Scientist: The target is a bacterial DUF2695 domain-containing protein: MPLSRELFFDLFDFLDVELEYQACQDDFLLTRTFLEEHNVDVETVRDFLEANGAYCDCEVLFNVAERFEE

The starting minibinder is: GPSSRDKLQVMVYVDESEPVEDIVFKVRRRGRTRTVTFKEFLEVVEGEPKDNIIINFQRKGESIKQYRDVEEFLKALLQ

The two are predicted to dock like this:
Amino acid sequence: MPLSRELFFDLFDFLDVELEYQACQDDFLLTRTFLEEHNVDVETVRDFLEANGAYCDCEVLFNVAERFEE
Amino acid sequence: GPSSRDKLQVMVYVDESEPVEDIVFKVRRRGRTRTVTFKEFLEVVEGEPKDNIIINFQRKGESIKQYRDVEEFLKALLQ
Repeated sequence: MPLSRELFFDLFDFLDVELEYQACQDDFLLTRTFLEEHNVDVETVRDFLEANGAYCDCEVLFNVAERFEE
Repeated sequence: GPSSRDKLQVMVYVDESEPVEDIVFKVRRRGRTRTVTFKEFLEVVEGEPKDNIIINFQRKGESIKQYRDVEEFLKALLQ
């Protein structure tokens, strides 16, 4: 995994809040914003996100987060 | 606290011409995601306060649009 499990859950919590206030722009804008705040380049995470079915912030929240449910 | 009011987030993608009974909805609440049918989606949103629902809707080849009003979403879905 490119991030700790804890940091992934923090990302999902961030997206849960932010997508309430602004629509997904069919890109990783919000995910990039979160990762940059934690000194992570989105490019180090992109392959993992895409492998788990995410090509935008909505899909990170709905498809990637689903993989951590259990 | 964290359970006093939980938003219901929905993601739905439509590949153009499928009947509504073939459309897959993803519903997320309290950090849990479920895949539901159109009928199940309607049952879930019927039980929710109107201001607690966020729907992310995308048709193939179009931008994602966000709806907070279920009736407006249904108009967009069923046209």

All structures here are computed, so every effect on binding is a prediction rather than a measurement.

In the binder, Gln9 hydrogen-bonds to target Asp16, Pro19 has no steady contact, and Thr33 meets target Glu66 and Glu69. Is the predicted effect of Gln9→Arg/Pro19→Lys/Thr33→Ile on affinity positive, negative, or null?

Colleague: Positive, so this becomes the running best. Arg9 adds a salt bridge to target Asp16 and lies against Leu19 and Phe62, Ile33 covers target Phe62, Ala65 and Glu66, and Lys19 stays free. Charge pairing and nonpolar burial may both help.

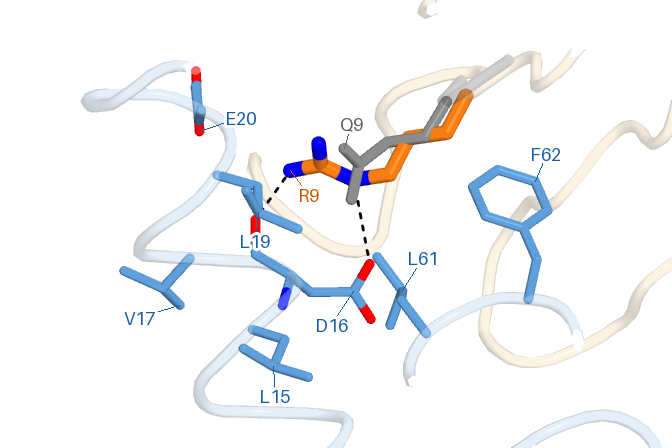
Gln9→Arg near target Asp16, Leu19 and Phe62, with the old side chain gray, the new one orange and target residues blue. These views use one predicted model apiece and draw its polar contacts as dashes; the text follows the consensus of the predictions, so the two can differ.

Scientist: Binder Ser4 touches target Val17 and Glu20, Arg28 holds Asp16, Leu61 and Phe62, and Gln58 grazes Asp26. What does Ser4→Asp/Arg28→Lys/Gln58→Gly do to predicted affinity?

Colleague: Reduces it sharply, leaving no reliable pose. Lysine may not bridge target Asp16 and the Leu61 backbone as arginine does, and Asp4 could repel target Glu20.

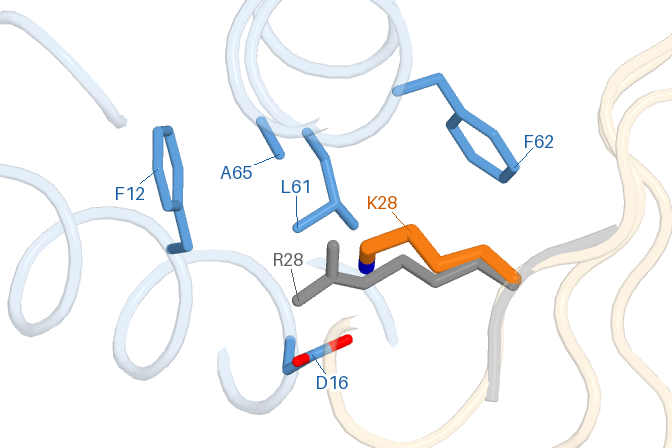
Arg28→Lys, overlaid on the earlier pose, near target Asp16, Leu61 and Phe62.

Scientist: Binder Met11 rests on target Cys58, Glu59 and Phe62. Is the target predicted to be bound less tightly after Met11→Leu?

Colleague: No, much more tightly, and we carry it forward. Leu11 keeps target Glu59 and Phe62, while binder Gln58 gains a hydrogen bond to target Asp26. The less flexible leucine may fit better, though the contacts hardly explain so large a gain.

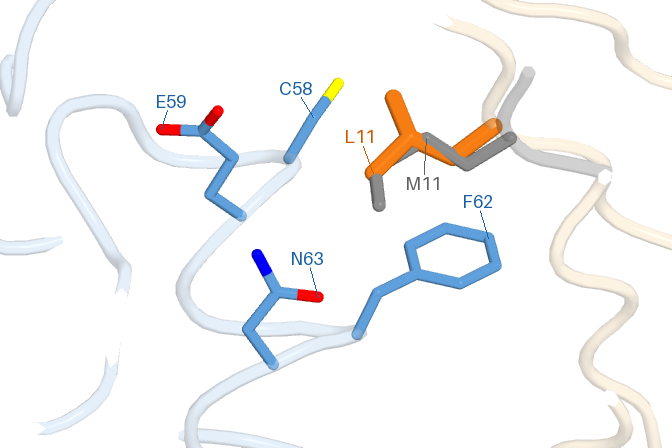
Met11→Leu near target Cys58, Glu59 and Phe62.

Scientist: Binder Lys7 forms a salt bridge with target Glu20. Is the predicted effect of Lys7→Arg positive, negative, or null?

Colleague: Negative. Arg7 keeps the same packing and salt bridge, so the contacts don't explain it.

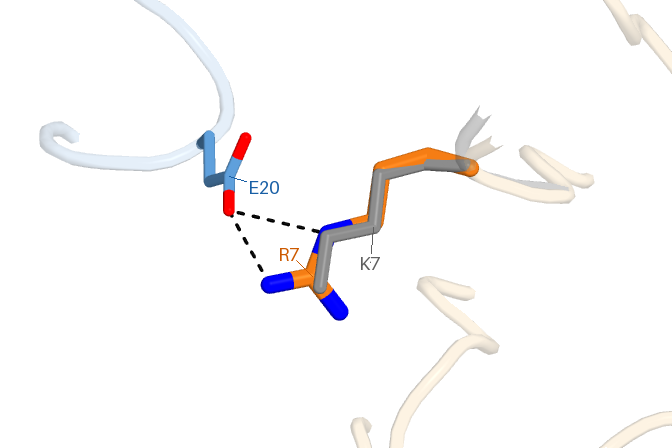
Lys7→Arg beside target Glu20.

Scientist: Binder Arg9 pairs with target Asp16, Arg30 has no steady partner, and Gln58 bonds to target Asp26. What does Arg9→Phe/Arg30→Asn/Gln58→Arg do to expected affinity?

Colleague: Reduces it. Arg58 gains salt bridges to target Asp26 and Glu59, and Asn30 stays free. Phe9 lies against target Asp16, Leu19, Glu20 and Phe62 but cannot pair with the aspartate, which may outweigh those gains.

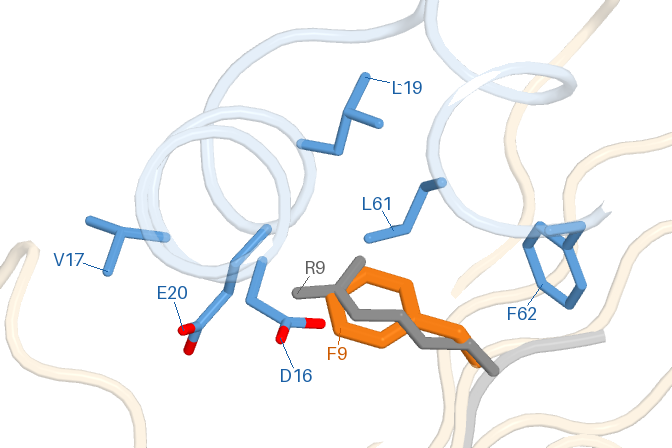
Arg9→Phe near target Asp16, Leu19, Glu20 and Phe62.

Scientist: Binder Gly1 brushes target Val17, Ile33 covers Phe62, Ala65 and Glu66, and Ile64 sits on Cys24, Asp26 and Cys58. Should we expect looser binding after Gly1→Phe/Ile33→Leu/Ile64→Asn?

Colleague: Yes, the prediction is much looser. Phe1 finds no steady partner, Leu33 loses target Ala65, and Asn64 retains only target Cys24. Poorer nonpolar packing at either isoleucine site could be responsible.

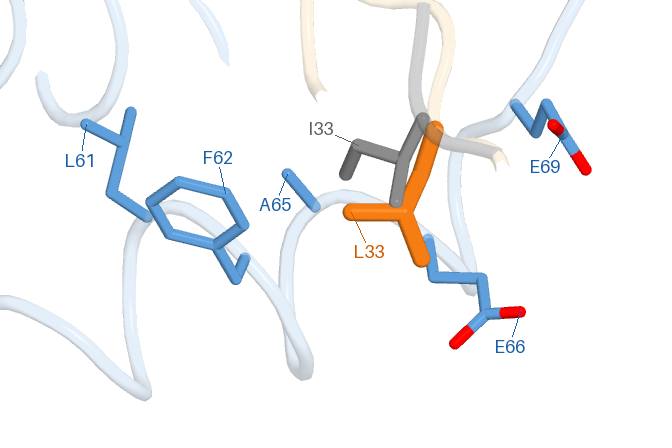
Ile33→Leu near target Phe62, Ala65 and Glu66.

Scientist: Binder Lys26 lies on target Phe62, hydrogen-bonds to Asn63 and pairs with Glu66. Is the modelled effect of Lys26→Thr positive, negative, or null?

Colleague: Strongly negative. Thr26 keeps only target Phe62. Short and uncharged, it apparently cannot replace the polar links made by lysine's tip.

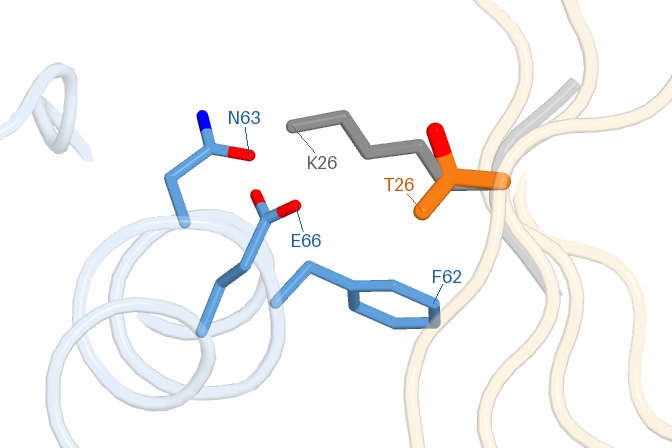
Lys26→Thr near target Phe62, Asn63 and Glu66.

Scientist: Binder Arg28 pairs with target Asp16, Thr35 skims target Glu66, and Gln66 meets target Ala23 and the Leu19 backbone. What does Arg28→Leu/Thr35→Gln/Gln66→Asn do to predicted affinity?

Colleague: Reduces it greatly, and the complex becomes uncertain. Leucine can form neither arginine's salt bridge nor its hydrogen bond, a plausible cause, though the other mutations may contribute.

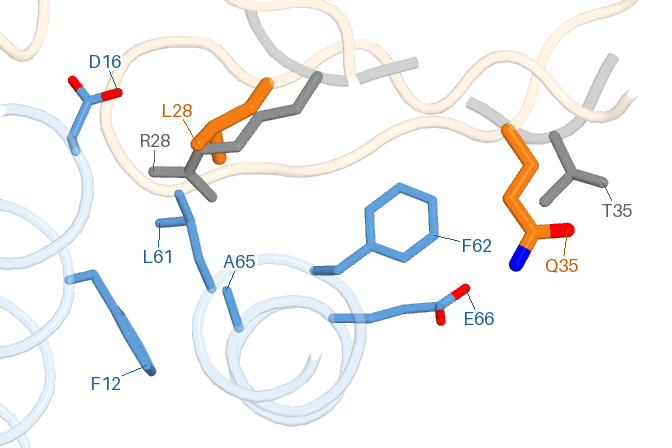
Arg28→Leu/Thr35→Gln near target Asp16, Leu61, Phe62 and Glu66.

Scientist: Binder Asp51 has no steady contact, Gln58 bonds to target Asp26, and Gln66 meets target Leu19 and Ala23. Is binding predicted to loosen after Asp51→Glu/Gln58→Arg/Gln66→Glu?

Colleague: No, to tighten, making this the running best. Arg58 pairs with target Asp26 and Glu59, and binder Tyr13 also engages Glu59. Binder Glu66 keeps only target Ala23, and Glu51 stays free. Matching that acidic patch probably helps, although Arg58 is never changed alone.

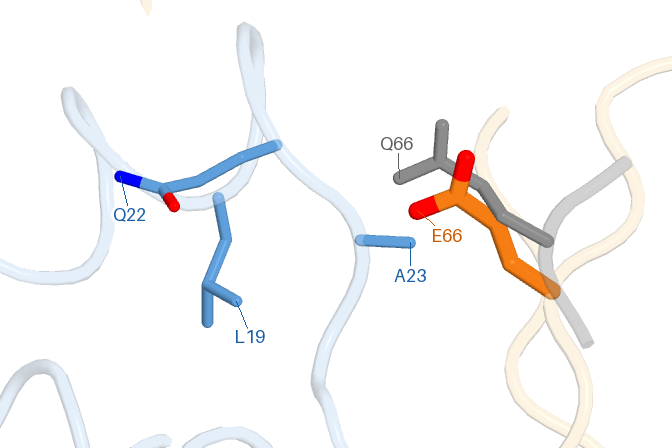
Gln66→Glu near target Leu19, Gln22 and Ala23.

Scientist: Binder Lys7 pairs with target Glu20, Asn56 touches Cys58, and Arg68 bonds to the backbone of Leu19 and Glu20. Is the computed effect of Lys7→Pro/Asn56→Gln/Arg68→Glu positive, negative, or null?

Colleague: Heavily negative, with no trustworthy pose. Removing positive charges around target Glu20 while adding a negative one is a likely cause.

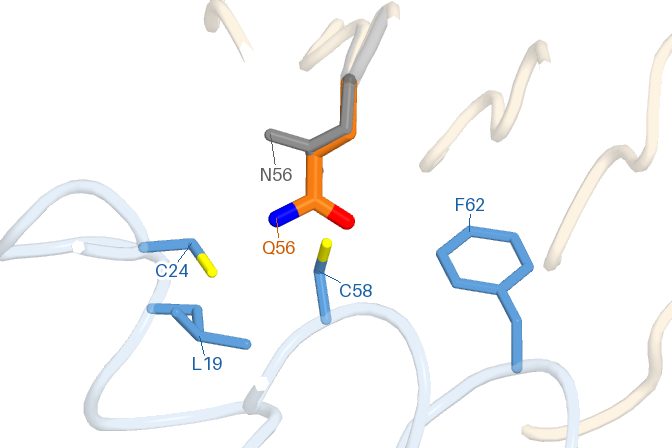
Asn56→Gln, overlaid on the earlier pose, near target Cys24 and Cys58.

Scientist: Binder Arg5 pairs with target Asp13, Arg9 with Asp16, and Leu11 rests on Phe62. What does Arg5→Tyr/Arg9→Tyr/Leu11→Met do to expected affinity?

Colleague: Reduces it drastically, and no dependable arrangement emerges. Tyrosines cannot supply those salt bridges, and methionine has already fared worse than leucine here.

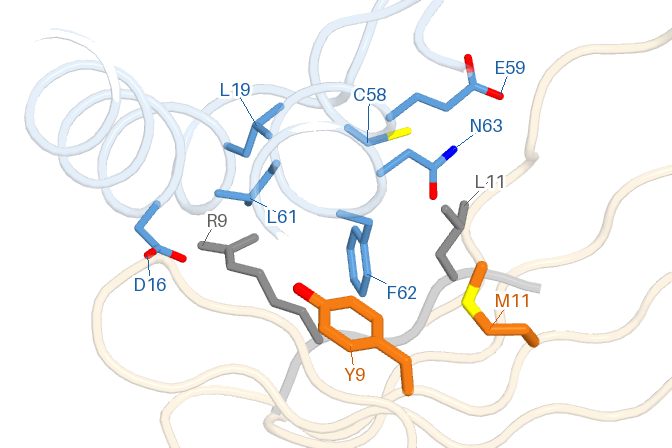
Arg9→Tyr/Leu11→Met, overlaid on the earlier pose, near target Asp16 and Phe62.

Scientist: Starting again from Leu11 against target Phe62, is the target predicted to be held less tightly after Leu11→Lys?

Colleague: Yes, far less. Lys11 still touches Phe62, but binder Tyr13 loses its bond to target Asn63, and binder Asn56 leaves target Cys58. Despite the acidic surroundings, this spot seems to suit an uncharged side chain.

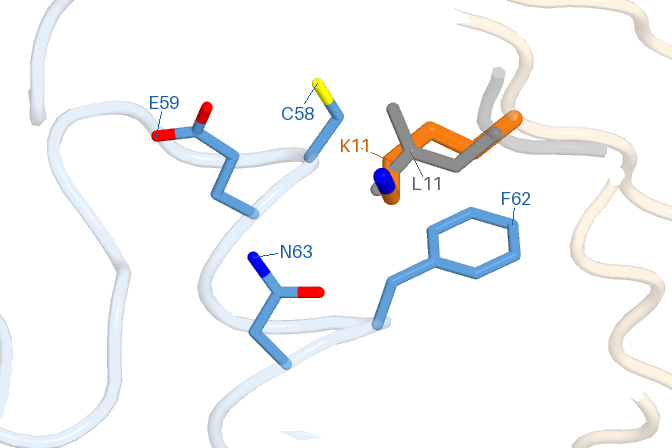
Leu11→Lys near target Glu59, Phe62 and Asn63.

Scientist: Binder Arg5 pairs with target Asp13, Ile33 covers the area around target Ala65, and binder Glu66 touches target Ala23. Is the predicted effect of Arg5→Val/Ile33→Leu/Glu66→Arg positive, negative, or null?

Colleague: Very negative, without a credible pose. Valine cannot pair with target Asp13, and leucine may fit less well than isoleucine, but the causes can't be separated.

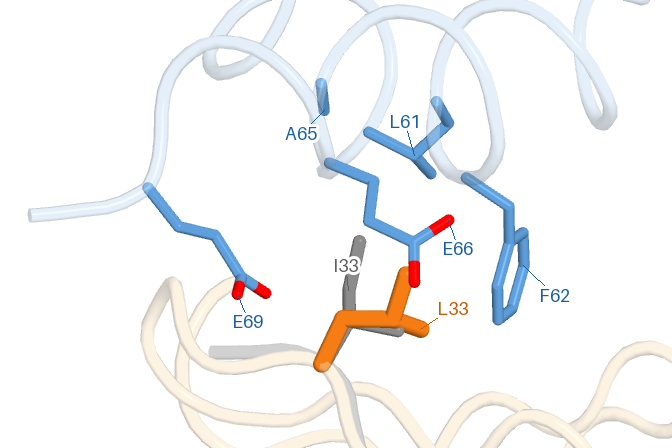
Ile33→Leu, overlaid on the earlier pose, near target Phe62, Ala65 and Glu69.

Scientist: Binder Arg28 pairs with target Asp16, Arg32 brushes Glu69 and Glu70, and Arg58 bridges Asp26 and Glu59. What does Arg28→Tyr/Arg32→Asn/Arg58→Ala do to modelled affinity?

Colleague: Reduces it severely, leaving the binder's placement unresolved. Each mutation removes a positive charge facing acidic target residues, which probably weakens the attraction.

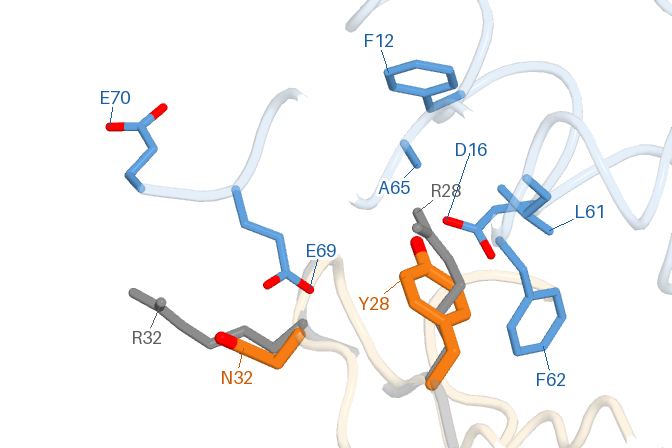
Arg28→Tyr/Arg32→Asn, overlaid on the earlier pose, near target Asp16, Phe62, Glu69 and Glu70.

Scientist: Binder Leu11 touches target Phe62, while Lys19 and Val44 have no steady contacts. Is binding expected to loosen after Leu11→Phe/Lys19→Ser/Val44→Thr?

Colleague: No, it is predicted to be about as tight, so the running best stands. Phe11 reaches target Cys58, Glu59 and Phe62, but binder Tyr13 loses target Glu59 and Asn63, perhaps cancelling the gain. Ser19 and Thr44 stay free.

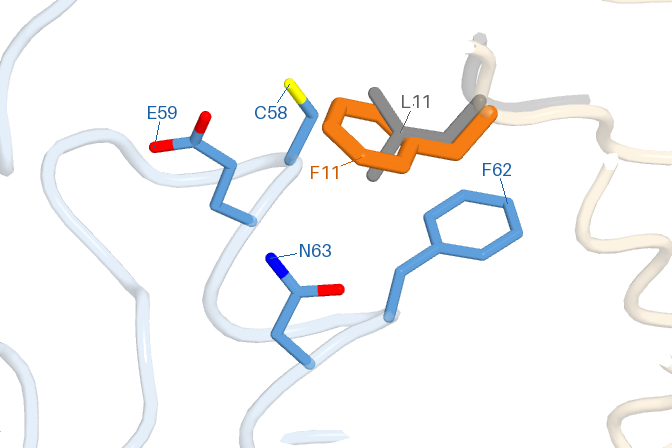
Leu11→Phe near target Cys58, Glu59, Phe62 and Asn63.

Scientist: Binder Leu11 meets target Phe62, Ile64 lies on Cys24, Asp26, Cys56 and Cys58, and Arg68 bonds to the backbone of Leu19 and Glu20. Is the computed effect of Leu11→Tyr/Ile64→Tyr/Arg68→Met positive, negative, or null?

Colleague: Deeply negative, with no convincing pose. Tyrosine may crowd the target's cysteines, and methionine cannot donate arginine's hydrogen bonds.

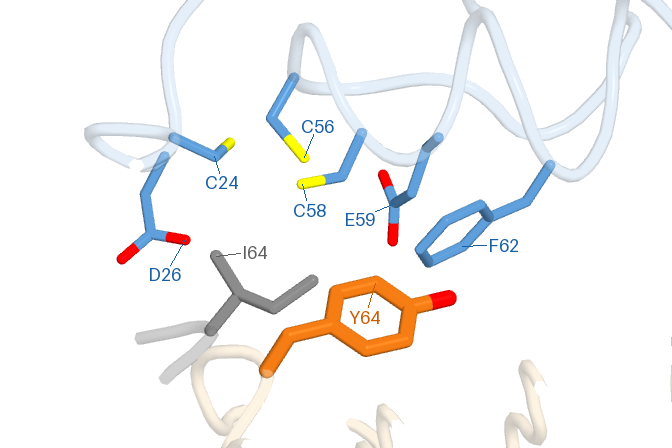
Ile64→Tyr near target Cys24, Asp26, Cys56 and Cys58.

Scientist: Binder Ser4 contacts target Val17 and Glu20, Arg32 grazes target Glu69 and Glu70, and binder Glu66 touches target Ala23. What does Ser4→Glu/Arg32→Tyr/Glu66→Tyr do to predicted affinity?

Colleague: Reduces it greatly. Tyr32 meets target Glu70, and Tyr66 meets target Leu19 and Glu20. However, Glu4 makes no steady contact, and binder Arg5 loses target Asp13. Charge repulsion may push that loop away.

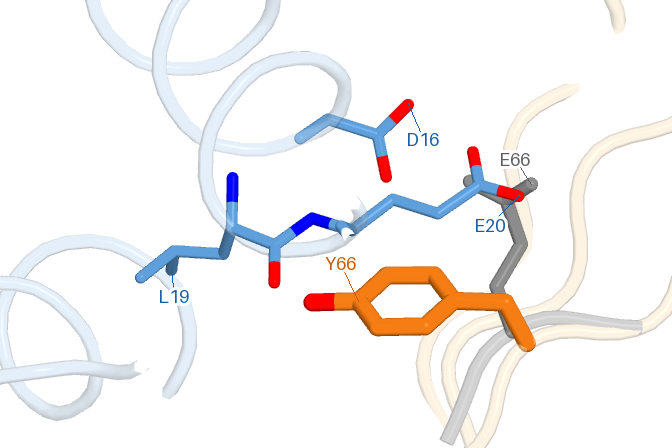
Glu66→Tyr near target Leu19 and Glu20, with the old binder overlaid on the new pose.

Scientist: With binder Leu11 resting on target Phe62, is looser binding predicted after Leu11→Ala?

Colleague: Yes, much looser. Ala11 still touches Phe62, but binder Tyr13 and Ser63 lose their links to target Asn63 and Asp26, respectively. Alanine is probably too small to fill the space.

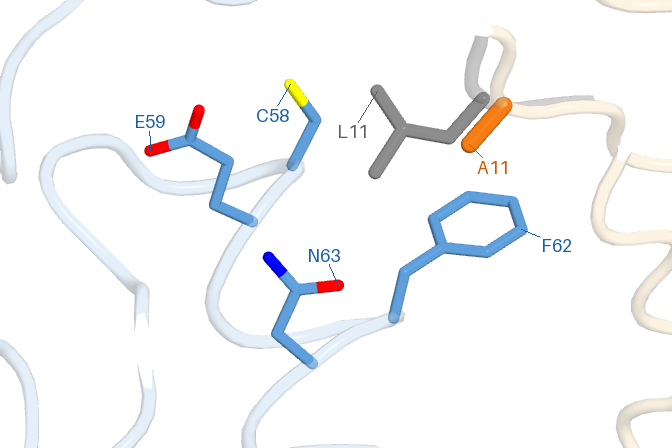
Leu11→Ala near target Glu59, Phe62 and Asn63.

Scientist: Which design comes out best overall?

Colleague: The one carrying Gln9→Arg/Met11→Leu/Pro19→Lys/Thr33→Ile/Asp51→Glu/Gln58→Arg/Gln66→Glu. It is predicted to bind far better than the start, with a confidently modelled interface: GPSSRDKLRVLVYVDESEKVEDIVFKVRRRGRIRTVTFKEFLEVVEGEPKENIIINFRRKGESIKEYRDVEEFLKALLQ

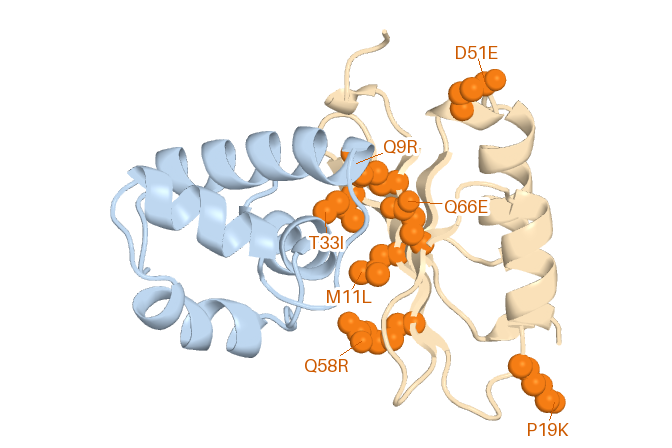
The whole final complex, with the target pale blue, the binder pale orange and side chains that differ from the start as orange spheres.

Scientist: What does this target want from a binder?

Colleague: The predictions favor nonpolar packing around target Phe62, surrounded by positive charges that meet the target's acids. Single mutations give the firmest evidence. Binder position 11 favors leucine over methionine, lysine or alanine, with phenylalanine apparently tolerated. Lys26 outperforms threonine beside target Asn63 and Glu66, and Lys7 outperforms arginine at target Glu20.

Combined mutations suggest keeping binder Arg9 and Arg28 at target Asp16, Arg5 at Asp13, Arg58 at Asp26 and Glu59, and Arg68 at the Leu19 and Glu20 backbone. They also favor binder Ile33 over target Ala65 and Ile64 against the cysteines.

The predictions argue against acids at binder positions 4 and 68, against trading paired arginines for aromatics, and against assuming that similar side chains are interchangeable.